Scientist: The target is a CARD domain-containing protein from therian mammals, possibly just one domain of it: MADNILRAKRKQFINSVGEGTINGLLDELLEKKVLNQEEMERIKLVNDTVMDKARDLCDSVTRKGPQASQILLTYICNEDVYLAGVLQLS

Our starting design is a 69-residue minibinder: MDELIKELVEILRKYNPGMSEEEARKIIEKMIEEEGEEHREDMKEFLEDAKKDPVVRHLLIIFMEQFAA

In silico complex, binder last:
Amino acid sequence: MADNILRAKRKQFINSVGEGTINGLLDELLEKKVLNQEEMERIKLVNDTVMDKARDLCDSVTRKGPQASQILLTYICNEDVYLAGVLQLS
Amino acid sequence: MDELIKELVEILRKYNPGMSEEEARKIIEKMIEEEGEEHREDMKEFLEDAKKDPVVRHLLIIFMEQFAA
């Protein structure tokens, strides 16, 4: 399932994602109710670096399971072609 | 044949035209065995989403091809 894909791509995601895509992912995951407001705010405000935000986001979504992971990966494929290429999703 | 397996074989073969039905079936049966029967409903949901969204279909193909070793 998609959580297995995301788990396999964890390192590449953390090392390659930009802050713009993290903010876009947080908005999408909130809209799709994968994250609640408190989780989104924690990821955005408690983490000091882009890489720490990416790690927290990736691990949080992976723990929520295959459907949550599918939404994240689908967003990347649609909205960040460069990152999708780095993750070998295209 | 199991309807889930039949549909997944069709998708895998469509994106791998040189692959025989038997080869595709072995990959899908290995995948289902490794994921476990308790995740069968999650796989059905993944398949149904893949029918509606070509991006999800591409993710499904990537996932299935992990078992082609």

Where does it sit?

Colleague: On a mostly helical surface formed by the target's N-terminus, the stretch from Pro66 to Asn78, and the loop around Leu89. The structures are computed rather than measured, as is every gain, loss or neutral effect.

Scientist: Each candidate makes one substitution in the parent sequence, the best binder so far. Does glutamine 66 to arginine make it stick better?

Colleague: No, predicted binding is far worse. Gln66, on the binder's fourth helix, only grazes target Ile5, while arginine hydrogen-bonds to target Asn4. That new bond doesn't explain the loss, though the added length or charge may be unwelcome. Glutamine stays.

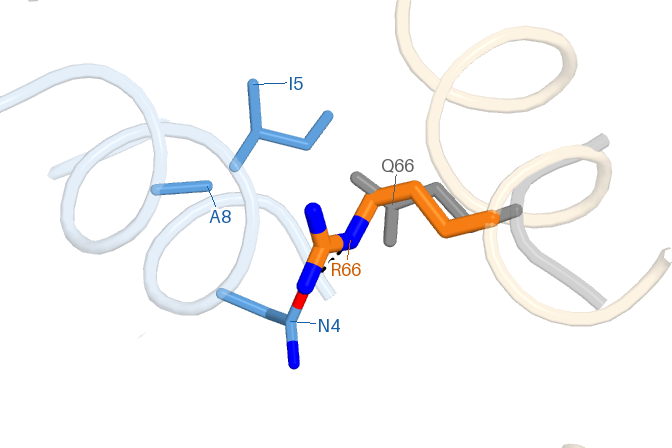
Glutamine 66 to arginine, with the old side chain gray, the new one orange, and target Asn4, Ile5 and Ala8 blue. Dashes in these pictures mark polar contacts in a single prediction; the text goes by what most predictions agree on, which may be fewer bonds.

Scientist: Does histidine 58 to asparagine improve or worsen binding?

Colleague: It improves predicted binding, so Asn58 joins the parent sequence. On the fourth helix, histidine hydrogen-bonds to the backbone of target Leu89 and rests against Ser90. Asparagine keeps the bond without the Ser90 contact, so a smaller polar group may fit this end of the target more comfortably.

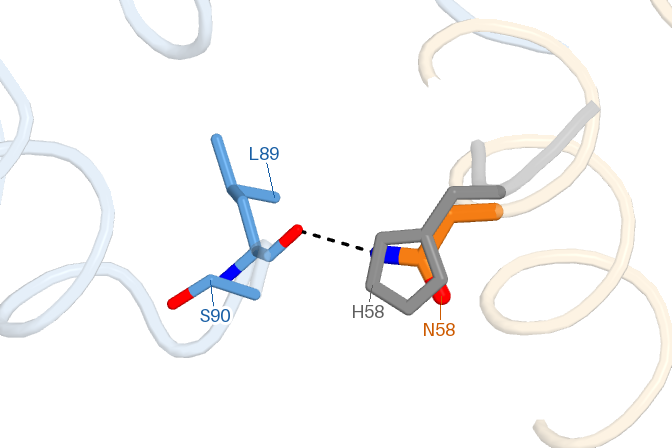
Histidine 58 to asparagine, beside target Leu89 and Ser90.

Scientist: Which direction does binding move with isoleucine 28 to valine?

Colleague: Nowhere; the prediction stays about flat. Neither residue makes lasting contact with the target from the second helix, and the binder seems to tolerate losing a carbon there. The parent sequence keeps isoleucine.

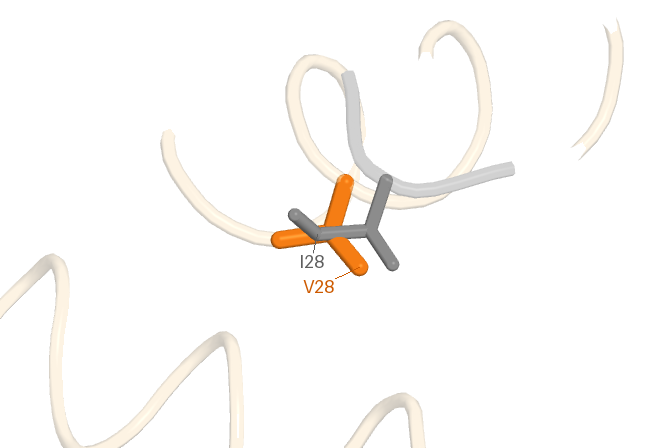
Isoleucine 28 to valine, with no target residue near enough to draw.

Scientist: Does valine 55 to glutamate give a better grip?

Colleague: No, it is expected to bind far worse and is dropped. Valine, on the fourth helix, sits against target Thr74 and Cys77. The glutamate candidate can't be placed reliably, so its contacts are unknown, but pressing a charge against that uncharged patch is plausibly costly.

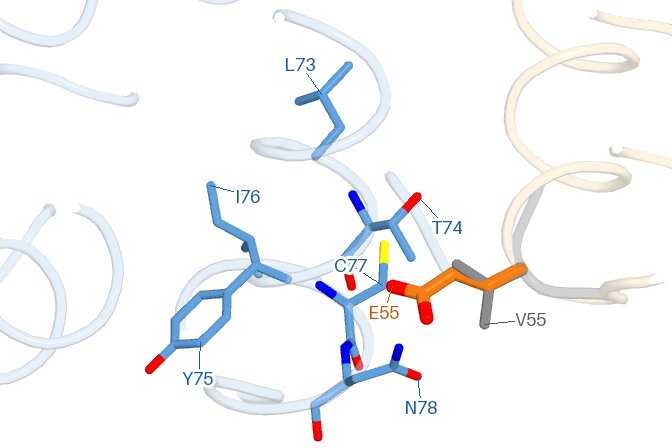
Valine 55 to glutamate, overlaid on the earlier design's pose, with target Leu73 through Asn78.

Scientist: Can you tell me whether aspartate 53 to tyrosine helps or hurts?

Colleague: It hurts predicted binding badly, so aspartate remains. This binder loop residue only brushes target Thr74, and with tyrosine the arrangement of the complex is uncertain. So faint a contact doesn't account for the drop; perhaps the loop needs aspartate to hold its shape.

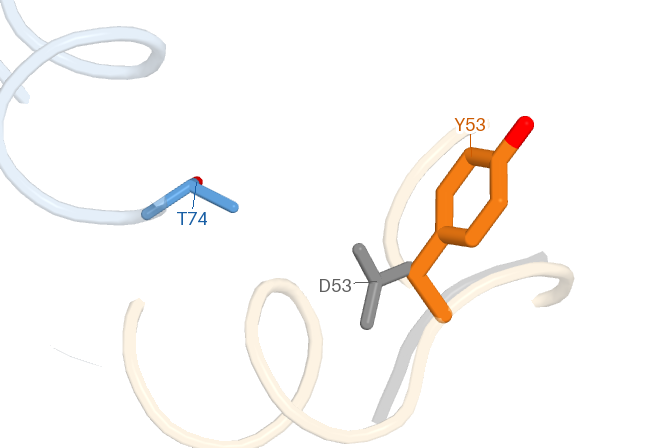
Aspartate 53 to tyrosine, near target Thr74.

Scientist: Which way does phenylalanine 46 to glutamate take binding?

Colleague: Steeply downward in the prediction. From the third helix, the ring lies against target Met1. Glutamate merely skims Met1 and Gln70, and binder Asn58 loses its bond to the target backbone. A carboxylate is probably a poor partner for methionine's greasy side chain, and the substitution is discarded.

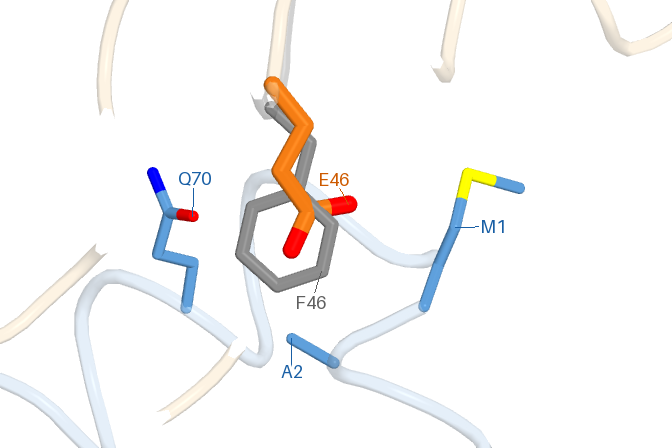
Phenylalanine 46 to glutamate, with target Met1, Ala2 and Gln70.

Scientist: Does the binder hold on better with glutamate 45 to leucine?

Colleague: No, computed binding stays roughly where it is, and glutamate is retained. Its hydrogen bond from the third helix to target Gln67 gives way to a glancing contact, and binder Asn58 loses its bond to target Leu89. Neither bond appears essential.

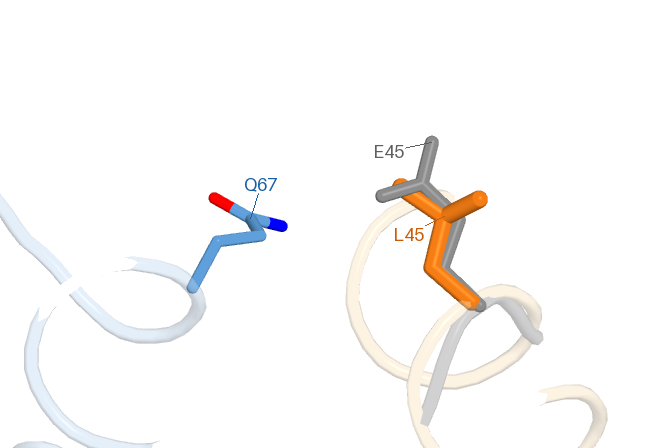
Glutamate 45 to leucine, beside target Gln67.

Scientist: Is phenylalanine 46 to isoleucine better or worse for binding?

Colleague: Far worse, by the prediction, so phenylalanine stays. Where the ring meets target Met1 in the parent sequence, this candidate offers no trustworthy pose to compare. Since both isoleucine and glutamate fare badly, I infer that the ring's size and flat shape matter beyond being hydrophobic.

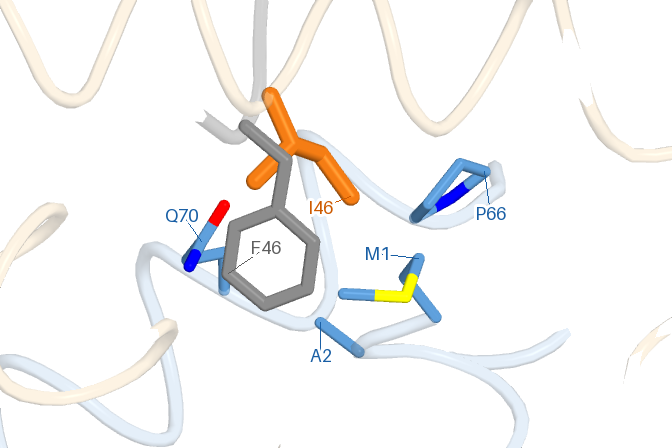
Phenylalanine 46 to isoleucine, with target Met1, Ala2, Pro66 and Gln70.

Scientist: Where does binding go with valine 56 to serine?

Colleague: Predicted binding falls sharply, and serine isn't kept. Valine, on the fourth helix, presses against target Gln70. Serine hydrogen-bonds to it instead, and binder Leu59 gains contact with target Ile5. However, binder Asp49 loses its own bond to Gln70, and binder Asn58 its bond to Leu89. The new polar contact seems a poor exchange for nonpolar packing and the surrounding arrangement.

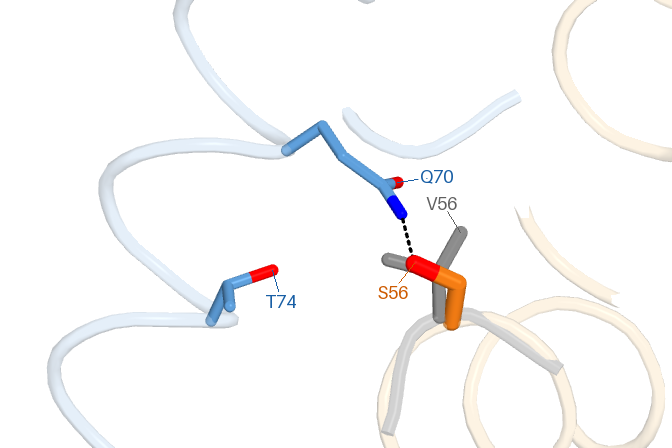
Valine 56 to serine, near target Gln70 and Thr74.

Scientist: Does phenylalanine 63 to valine make it stick better?

Colleague: No, modelled binding is much weaker. This fourth-helix ring spans target Met1, Asn4 and Ile5. Valine keeps Met1 and Ile5 but not Asn4, and binder His39 also comes away from Met1. The smaller side chain probably underfills the space, and the parent sequence is unchanged.

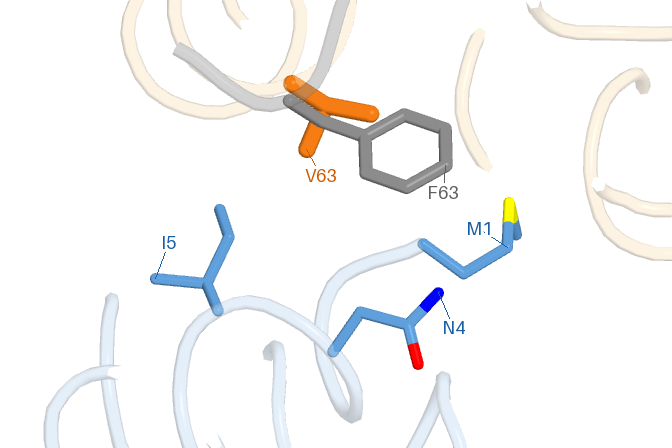
Phenylalanine 63 to valine, with target Met1, Asn4 and Ile5.

Scientist: Does valine 55 to leucine improve or worsen things?

Colleague: It greatly worsens predicted binding, so valine keeps its place against target Thr74 and Cys77. As with glutamate, no dependable pose emerges. Leucine is uncharged, so charge can't explain both results. Both replacements are longer than valine, which suggests limited room.

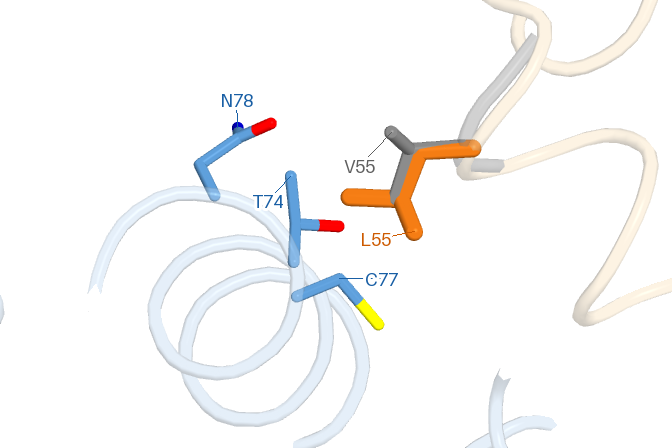
Valine 55 to leucine, overlaid on the earlier design's pose, with target Thr74, Cys77 and Asn78.

Scientist: Which direction does binding move with glutamate 45 to alanine?

Colleague: It is predicted to stay about level, and alanine isn't adopted. The hydrogen bond to target Gln67 again shrinks to a light touch. With both leucine and alanine tolerated, this side chain seems to contribute little, perhaps because water satisfies Gln67 equally well.

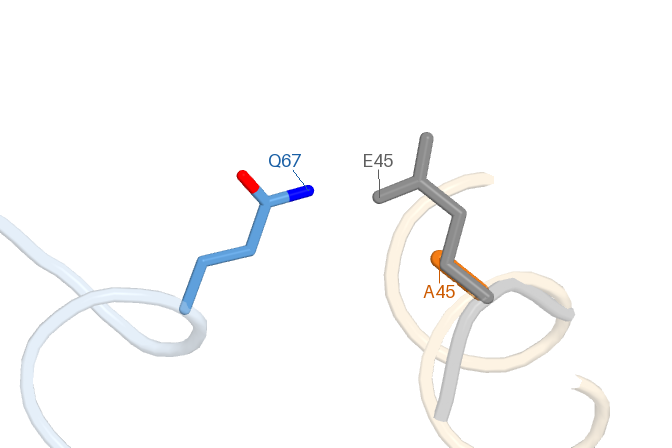
Glutamate 45 to alanine, beside target Gln67.

Scientist: Does methionine 64 to leucine strengthen binding?

Colleague: Yes, computed binding improves, and Leu64 enters the parent sequence. Neither side chain steadily touches the target, so contacts don't explain the gain. Leucine is less flexible and suits helices, so it might steady the fourth helix next to binder Phe63.

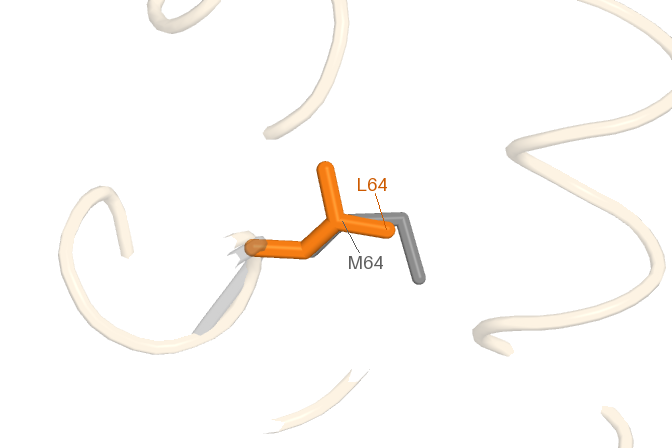
Methionine 64 to leucine, with no target residue close enough to show.

Scientist: Does phenylalanine 63 to tryptophan help or hurt?

Colleague: It hurts predicted binding and is set aside. Tryptophan still lies against target Met1 and Ile5 but, like valine, loses Asn4. The penalty is milder than with valine, suggesting that an aromatic ring is useful here and that phenylalanine's is the closer fit.

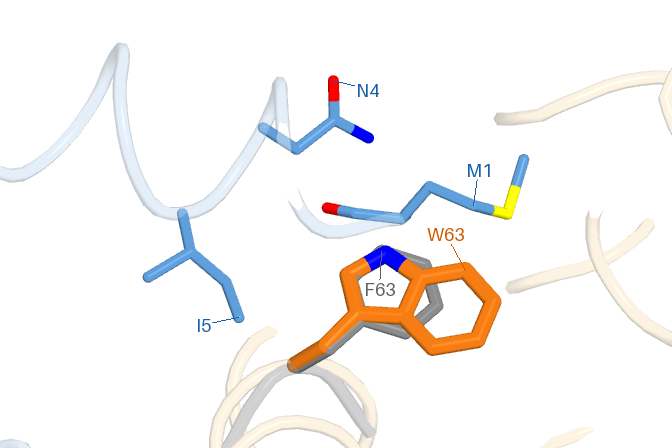
Phenylalanine 63 to tryptophan, with target Met1, Asn4 and Ile5.

Scientist: Which way does binding go with isoleucine 62 to phenylalanine?

Colleague: A long way down, according to the prediction, so isoleucine remains. From the fourth helix it nestles against target Leu89, whereas phenylalanine meets target Ile5 and Lys9 instead. The ring may be too bulky for the original spot, and its new contacts apparently don't compensate.

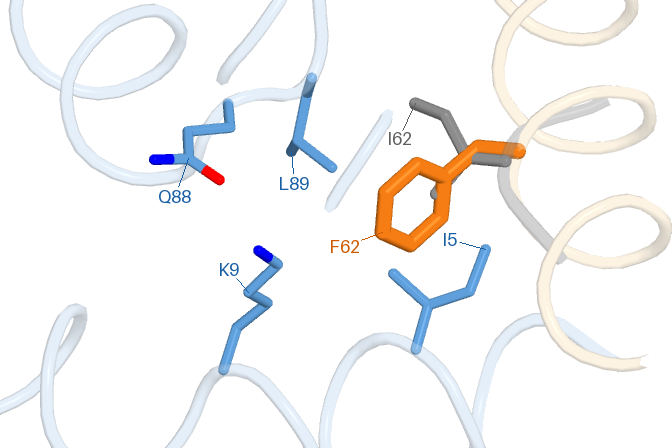
Isoleucine 62 to phenylalanine, among target Ile5, Lys9, Gln88 and Leu89.

Scientist: Does aspartate 49 to glutamate make the binder stick better?

Colleague: No, it is expected to bind worse, and aspartate stays. Its hydrogen bond from the third helix to target Gln70 fades to a marginal contact, although binder Asp42 gains a bond to target Gln67. The charge is the same, so the extra carbon probably puts the carboxylate out of position.

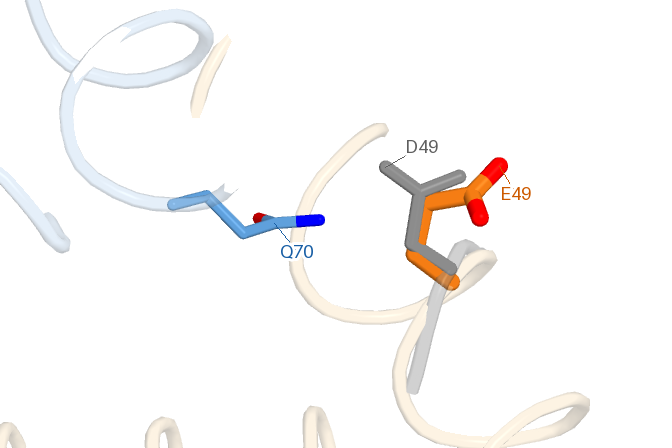
Aspartate 49 to glutamate, beside target Gln70.

Scientist: Which design comes out best overall?

Colleague: The one carrying histidine 58 to asparagine and methionine 64 to leucine, which has a confidently modelled interface and is predicted to bind better than the start: MDELIKELVEILRKYNPGMSEEEARKIIEKMIEEEGEEHREDMKEFLEDAKKDPVVRNLLIIFLEQFAA

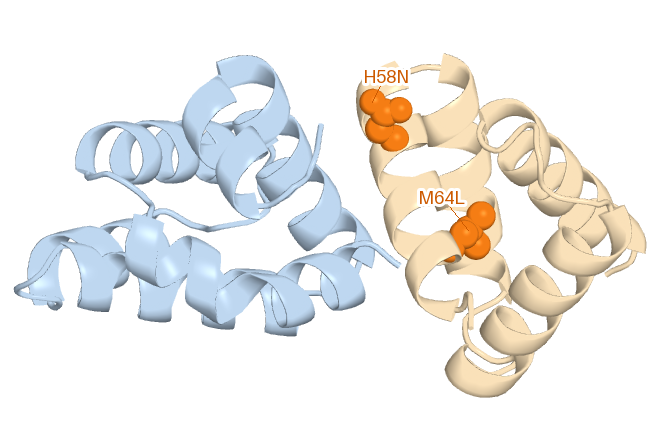
The whole final complex, with the target pale blue, the binder pale orange, and side chains that differ from the start as orange spheres.

Scientist: So what does this target want from a binder?

Colleague: The predictions favor closely sized nonpolar side chains. That means binder Phe46 and Phe63 around target Met1, with Phe63 also reaching Asn4 and Ile5. It means compact valines at binder positions 55, against target Thr74 and Cys77, and 56, against target Gln70. Binder Ile62 suits target Leu89, while binder Leu59 covers target Leu73, though no candidate tests it.

Among the binder's polar positions, they favor a short aspartate at 49 to bond with target Gln70, and asparagine at 58, even though its backbone bond is absent from the final model. Leucine is preferred at 64, away from the target, and positions 28 and 45 tolerate the changes tried. They argue against longer side chains at 49 and 55, serine at 56, aromatic bulk at 53 and 62, arginine at 66, and replacing either interface phenylalanine.